# A minibinder against an Ignicoccus metallophosphoesterase

The target is a metallophosphoesterase from Ignicoccus, or possibly one domain of it.

Target sequence: MKVLHVSDVHCAAEKLKGVLRREEYDLVVATGDFECLSVVHALEEAKAPVLAVTGNLDDPEIADLLEELGYSVENKVREVNGKRFAGLSGQEPRTSAELLMRLEFDVLLSHYPPKGVVDKAWNGAHIGLVEVRKLVEEKSPEFVHCGHVHEARGWDALGQTLVVNPGPLKWGYYALVDYENKTVDFKRA

Starting binder, 67 residues: RKFEYEFETKEEFEDSPRSFLTMLKLNGFDEELLEDFKKNSKYYRDKFFKNEEEFNKYLEEILKKIR

Predicted starting complex, target first:
């Protein structure tokens, strides 16, 4: 399964549309900070199913529209192509992490990276969320799709888990993740 | 101090305080860590902002949004 991972769009709806049109993928994963309803509406142009969580800058109307369109996986599990996807709420991540501890899933969507993994700020500090790290260590999903820390674009492992931060789509960054081969192709539009 | 990432534009740098301050809120506010962040930001503040006052106003606007 080839997954298009976008994050931190920050109202750049035309860039998102461009990426959705030019790439080939079986699933879109969008990991928060849409900020504009036009960005959420741009996801309707996807050529495959869309799964999403909110980020810290997303107002309630963003979350409501993601739910209305059937894209949100916050606090629940959805199966796509034989894999179970769960999402951490960008709005209430601690409460969400506690709920997800009780669920079974293969892939985690979280706007916030696990502390210590693809979360290094420009000044060298690891600014990821401790609750996400604990969740990943306990549940050992195959993949974590995150974002938030723009300068920490990359991938790394946490145990057997592959953690991806694609960088901000606002600056043209995104990633194509091949679940079969466990490879990440970092791209810039 | 050597930086782990070097911003080339003001727009790139402006997003970093949001990420940092959000994580400071989520892990519990610490005024000492906030002041350390401001101090460590001096290089990019001087590079991209008119003065310290403009930068501090920008930080306060972010803090209002995330509180």
């Amino acid at each position: 399964m080839k997954v298009l991972h976008v994050s931190d769009v920050h109202c750049a709806a035309e860039k998102l549309k461009g990426v959705l049109r030019r790439e080939e993928y079986d699933l879109v994963v969008a990991t928060g900070d849409f900020e504009c309803l036009s960005v959420v509406h741009a996801l309707e142009e996807a050529k495959a199913p869309v799964l999403a969580v909110t980020g810290n800058l997303d107002d309630p109307e963003i979350a409501d529209l993601l739910e209305e369109l059937g894209y949100s996986v916050e606090n629940k599990v959805r199966e796509v192509n034989g894999k179970r996807f769960a999402g951490l709420s960008g709005q209430e991540p601690r409460t969400s992490a506690e709920l997800l501890m009780r669920l079974e899933f293969d892939v985690l969507l979280s706007h916030y990276p696990p502390k210590g993994v693809v979360d290094k700020a420009w000044n060298g500090a690891h600014i990821g969320l401790v609750e996400v790290r604990k969740l990943v260590e306990e549940k050992s999903p195959e993949f974590v799709h995150c974002g938030h820390v723009h300068e920490a674009r990359g991938w790394d492992a946490l145990g057997q888990t592959l953690v991806v931060n694609p960088g901000p789509l606002k600056w043209g960054y995104y990633a194509l993740v091949d679940y079969e081969n466990k490879t990440v192709d970092f791209k810039r539009a | 101090r050597k930086f782990e990432y070097e911003f080339e534009t003001k727009e790139e740098f402006e997003d970093s305080p949001r990420s940092f301050l959000t994580m400071l809120k989520l892990n519990g506010f610490d005024e000492e860590l906030l002041e350390d962040f401001k101090k460590n930001s001096k290089y990019y503040r001087d590079k991209f902002f008119k003065n310290e006052e403009e930068f501090n106003k920008y930080l306060e606007e972010i803090l209002k949004k995330i509180r």

The site consists mostly of loops, which carry the target's Trp122, Ile127, His148, His150 and Glu151. Every structure and every effect on binding described here comes from computation, not experiment. Each step mutates the parent, the best binder so far, and is compared with it.

## Step 1: serine in place of Met23

Met23, in the binder's first helix, packs against the target's Tyr112, Ile127, Gly128, Leu129 and His148. With serine, predicted binding is higher, and this variant becomes the parent. Ser23 hydrogen-bonds to His148 and the Ile127 backbone, suggesting that a well-placed hydroxyl outweighs broad nonpolar contact here.

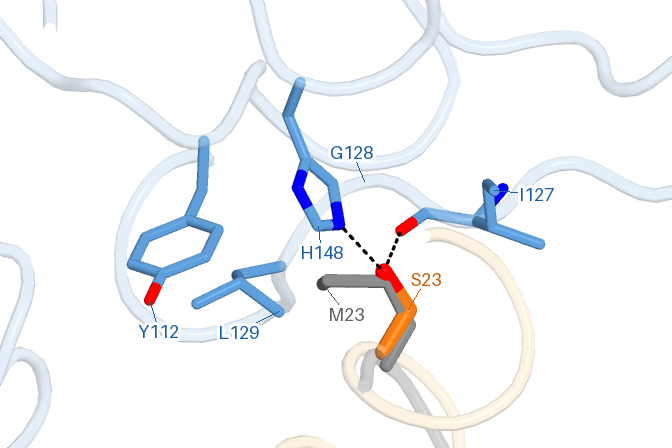
Serine in place of Met23, with the old side chain gray, the new one orange and target residues, including Ile127 and His148, blue. Each close-up shows one of several predicted models, with close polar atoms joined by dashes; the description keeps to bonds found in a majority of the models.

## Step 2: lysine in place of Tyr5, methionine in place of Ser23

The binder's loop residue Tyr5 lies against the target's Trp122 and Glu151, while Ser23 makes its new hydrogen bonds. The mutated binder is predicted to bind less readily. No reliable pose emerges, so neither mutation can be singled out.

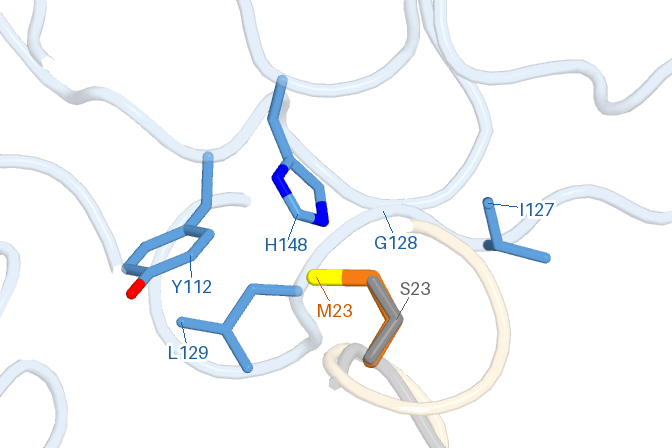
Methionine in place of Ser23, with target Tyr112, Ile127, Leu129 and His148.

## Step 3: leucine in place of Phe7, phenylalanine in place of Tyr44

Phe7 in the binder's loop and Tyr44 in its second helix both touch the target's Trp122. This variant's modelled interface binds far worse. Its placement is uncertain, so contacts cannot explain the drop.

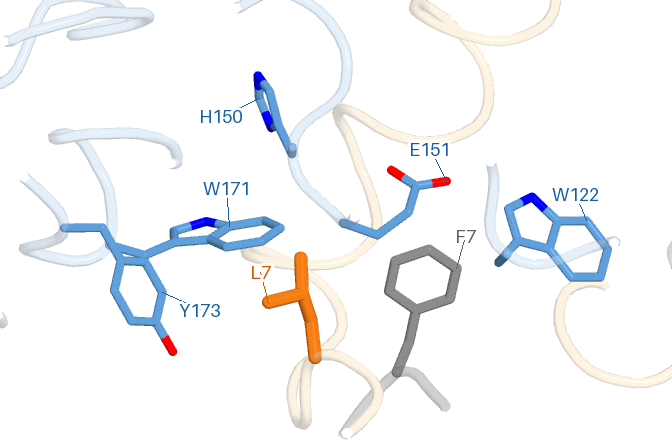
Leucine in place of Phe7, laid onto the parent's pose, with target Trp122, Glu151 and Trp171.

## Step 4: asparagine in place of Ser16

Ser16, in the first helix, hydrogen-bonds to the target's Trp122 and Glu151. Taken on its own, asparagine appears to disfavor predicted binding. The larger amide may not fit, but the pose is too doubtful to tell.

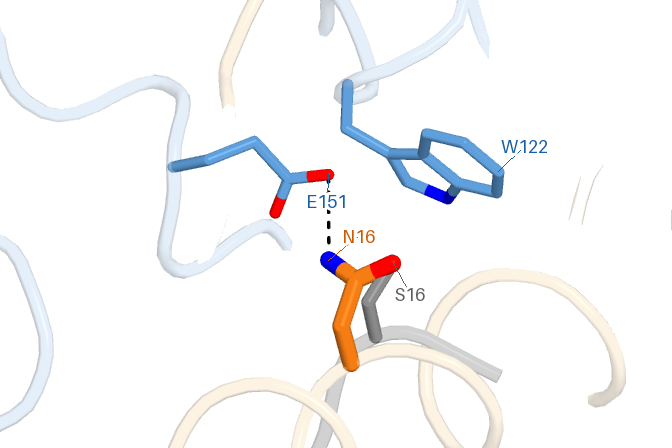
Asparagine in place of Ser16, with target Trp122 and Glu151.

## Step 5: isoleucine in place of Glu12, tyrosine in place of Phe20

In the first helix, Glu12 rests on the target's Trp171 and Phe20 on its Ile127. For this pair, computed binding is lower. The model finds no dependable arrangement, leaving the cause open.

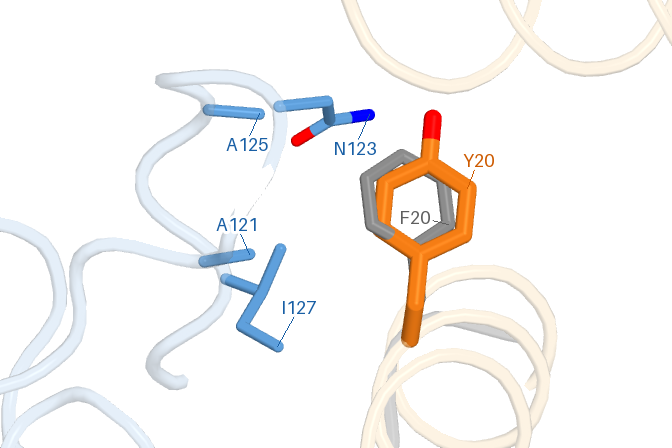
Tyrosine in place of Phe20, with target Ala121, Asn123, Ala125 and Ile127.

## Step 6: histidine in place of Ser19

Ser19, also in the first helix, packs and hydrogen-bonds with the target's His148. Given histidine, the binder is expected to bind less readily. A bulky ring might crowd this spot, though no trustworthy pose confirms it.

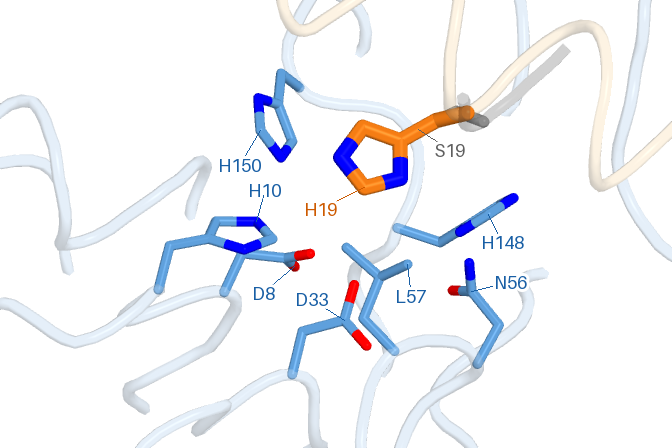
Histidine in place of Ser19, with target Asn56, His148 and His150.

## Step 7: alanine in place of Pro17

Pro17 sits in the first helix, without lasting target contact. The alanine variant's interface is predicted to bind better, and it becomes the parent. Ala17 makes no steady contact either, but the binder's Phe20 now reaches the target's Asn123, while Glu4 and Ser16 lose hydrogen bonds to Trp122. Alanine suits helices better than proline, so the benefit may lie in the binder's own shape.

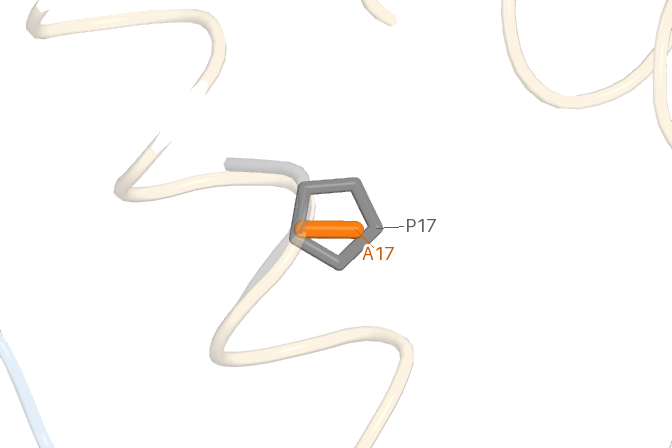
Alanine in place of Pro17, with no target residue near enough to draw.

## Step 8: valine in place of Phe7

In this parent, Phe7 touches the target's Trp122 and Glu151. Valine alone appears to disfavor binding in the model. It keeps only the Trp122 contact, probably because it lacks the ring's reach.

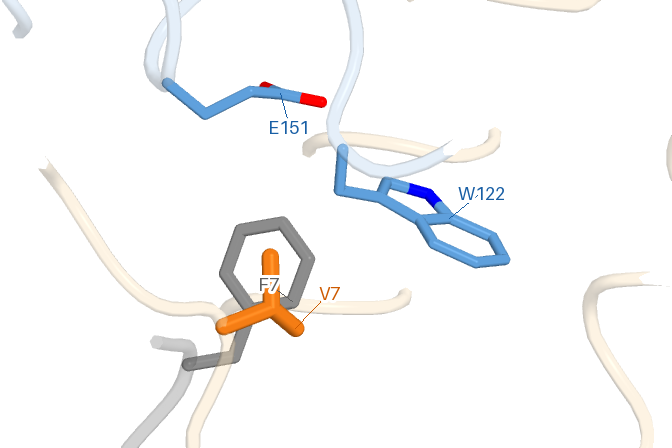
Valine in place of Phe7, with target Trp122 and Glu151.

## Step 9: methionine in place of Phe20

Phe20 lies against the target's Ala121, Asn123, Ala125 and Ile127. With methionine, predicted binding is much lower. Met20 gains Trp122 but loses Asn123 and Ala125, suggesting that a flexible chain covers this loop less well than a flat ring.

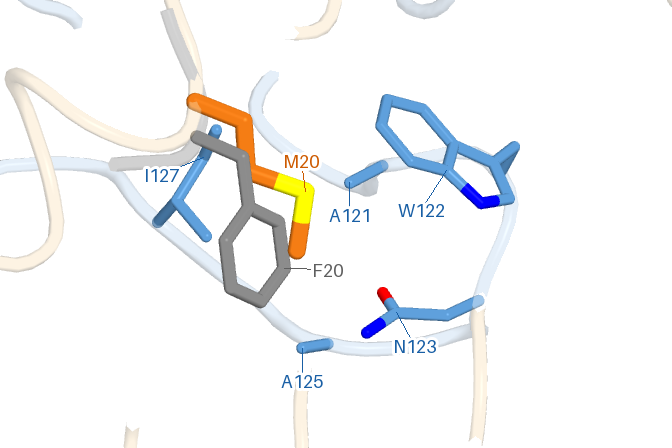
Methionine in place of Phe20, with target Ala121, Trp122, Asn123, Ala125 and Ile127.

## Step 10: histidine in place of Ser23

Ser23 bridges the target's His148 and Ile127 backbone. Carrying histidine, the binder is predicted to bind far less readily. His23 keeps the Ile127 bond but loses the His148 one, and the binder's Thr22 and Leu26 each lose a packing contact. The ring is probably too large to form the bridge.

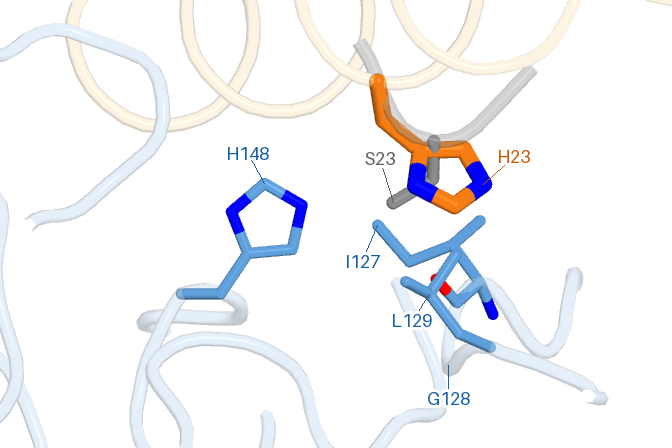
Histidine in place of Ser23, with target Ile127, Leu129 and His148.

## Step 11: asparagine in place of Ser16

In the current parent, Ser16 hydrogen-bonds only to the target's Glu151. The asparagine variant's computed interface binds far worse. Asn16 merely grazes His150 and Glu151, and the binder's Phe13 leaves Trp122. Polarity alone seems insufficient without serine's compact geometry.

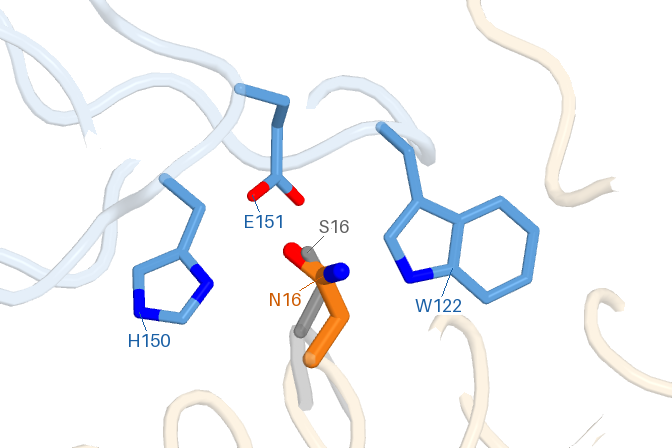
Asparagine in place of Ser16, with target Trp122, His150 and Glu151.

## Step 12: tyrosine in place of Phe20

Phe20 covers the target's loop from Ala121 to Ile127. On its own, tyrosine appears to favor predicted binding, and it is carried forward. Tyr20 keeps the ring's contacts, adds Trp122 and hydrogen-bonds to Asn123, a plausible source of the gain. Step 5 may have gone differently because of its second mutation or because that parent still had Pro17.

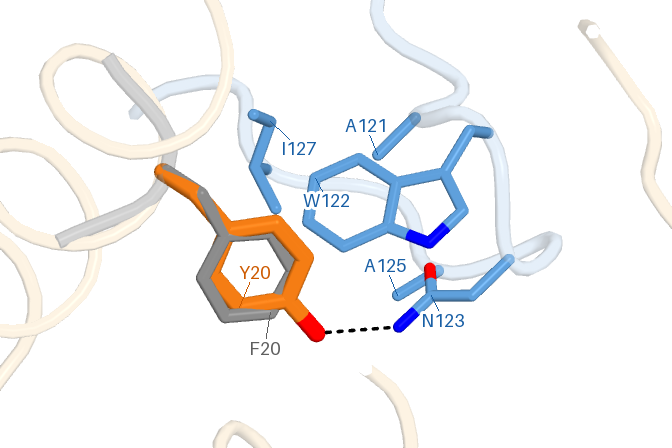
Tyrosine in place of Phe20, with target Trp122, Asn123, Ala125 and Ile127.

## Step 13: methionine in place of Arg1 and of Ser23

The binder's terminal Arg1 has no stable partner, while Ser23 bonds to the target's Ile127 and His148. For this pair, modelled binding is lower. Met1 also lacks a partner, and Met23 trades the hydrogen bonds for its original packing. Step 1 makes that trade the likelier cause.

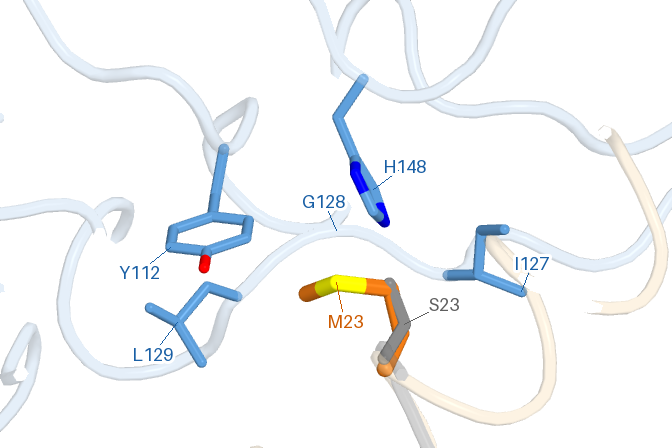
Methionine in place of Ser23, with target Tyr112, Ile127, Leu129 and His148.

## Step 14: alanine in place of Ser23

Alanine removes just the hydroxyl that links Ser23 to the target's Ile127 and His148. The binder is now expected to bind far less readily. Ala23 only packs against Ile127. Small size is apparently not enough, since alanine offers neither serine's hydrogen bonds nor methionine's wide contact.

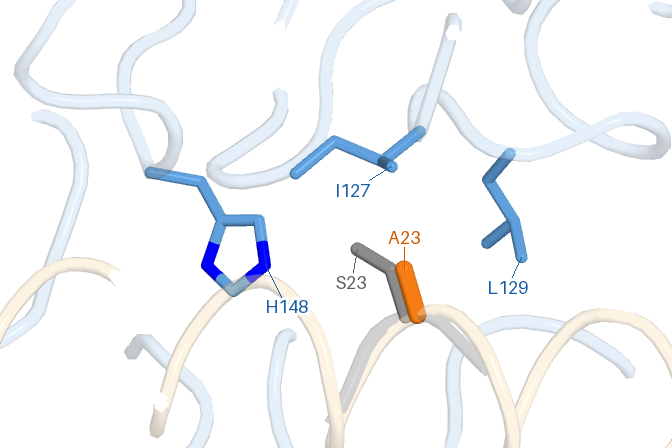
Alanine in place of Ser23, with target Ile127, Leu129 and His148.

## Step 15: leucine in place of Ser16

Ser16 holds its hydrogen bond to the target's Glu151. The leucine variant's interface is predicted to bind far worse. Leu16 packs against Trp122 and Glu151 but cannot bond to the carboxylate, and the binder's Phe13 again leaves Trp122. As with asparagine, added bulk probably disturbs a tight fit.

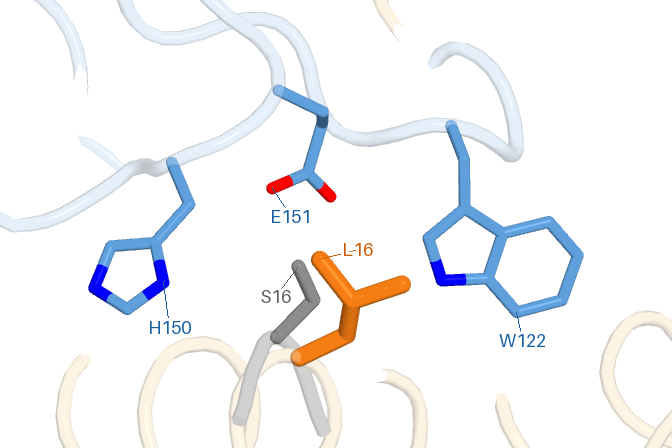
Leucine in place of Ser16, with target Trp122, His150 and Glu151.

## Step 16: asparagine in place of Ser19, serine in place of Asn40

Ser19 engages the target's His148, while Asn40, in the second helix, only brushes Trp122 and Asn123. Together, the mutations appear to favor computed binding, and both enter the parent. Asn19 retains the His148 contacts and adds a hydrogen bond to His150, while Ser40 packs and hydrogen-bonds with Trp122 and Asn123. Either or both could account for the gain.

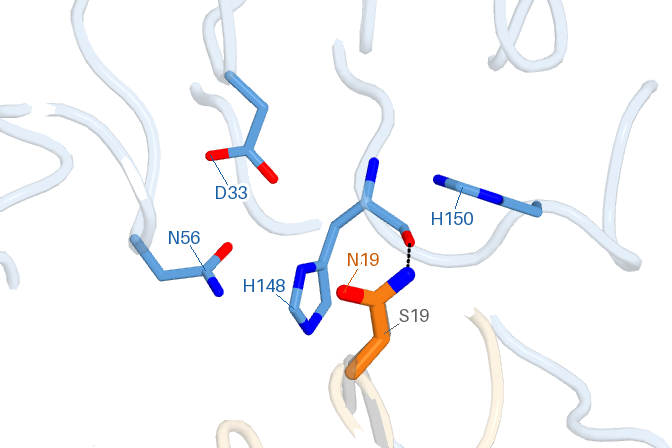
Asparagine in place of Ser19, with target Asn56, His148 and His150.

## Step 17: lysine in place of Glu4, leucine in place of Phe37

The loop residue Glu4 touches the target's Lys120 and Gly124 and pairs backbones with Trp122, which Phe37 contacts from the second helix. For this pair, predicted binding is lower. Leu37 stays on Trp122, but Lys4 has no steady contact, and the binder's Phe3 and Tyr5 leave Trp122. Repulsion from Lys120 may displace the loop, although neither mutation is tested alone.

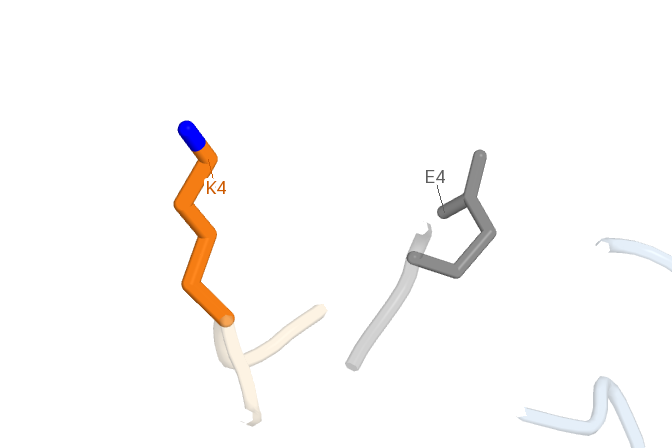
Lysine in place of Glu4, with the parent laid onto the new pose and no target residue near enough to draw.

## The resulting binder

The best design is that of step 16, carrying Ala17, Asn19, Tyr20, Ser23 and Ser40. It is predicted to bind far better than the starting binder, with a confidently modelled interface.

Final sequence: RKFEYEFETKEEFEDSARNYLTSLKLNGFDEELLEDFKKSSKYYRDKFFKNEEEFNKYLEEILKKIR

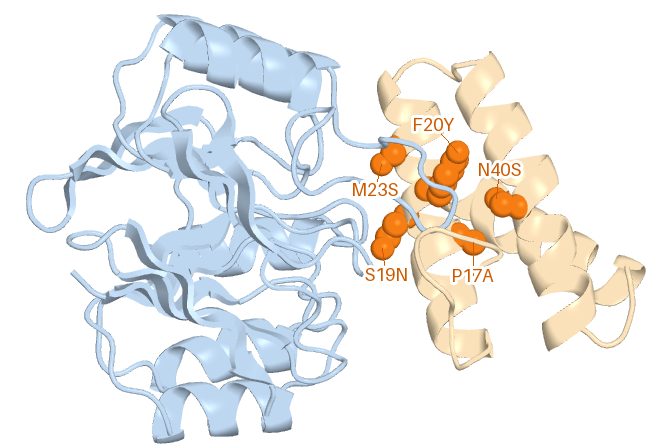
The final complex, with the target pale blue, the binder pale orange and side chains that differ from the start as orange spheres.

## What this target asks of a binder

The predictions favor a first helix that combines small hydrogen-bonding side chains with an aromatic ring. Binder Ser16 meets the target's Glu151, Ser23 bridges its Ile127 backbone and His148, and Tyr20 covers the intervening target loop while bonding to Asn123. Alanine is preferred to proline at binder position 17. Asn19 and Ser40 are favored as a pair, reaching the target's His150 and its Trp122 and Asn123, respectively.

The target's Trp122 is surrounded by the binder's Phe3, Tyr5, Phe7, Phe13, Phe37 and Tyr44, though only Phe7 is tested alone. The predictions argue against shortening that residue to valine, enlarging Ser16 or Ser23, removing the Ser23 hydroxyl, placing histidine at position 19, or giving up the ring at position 20.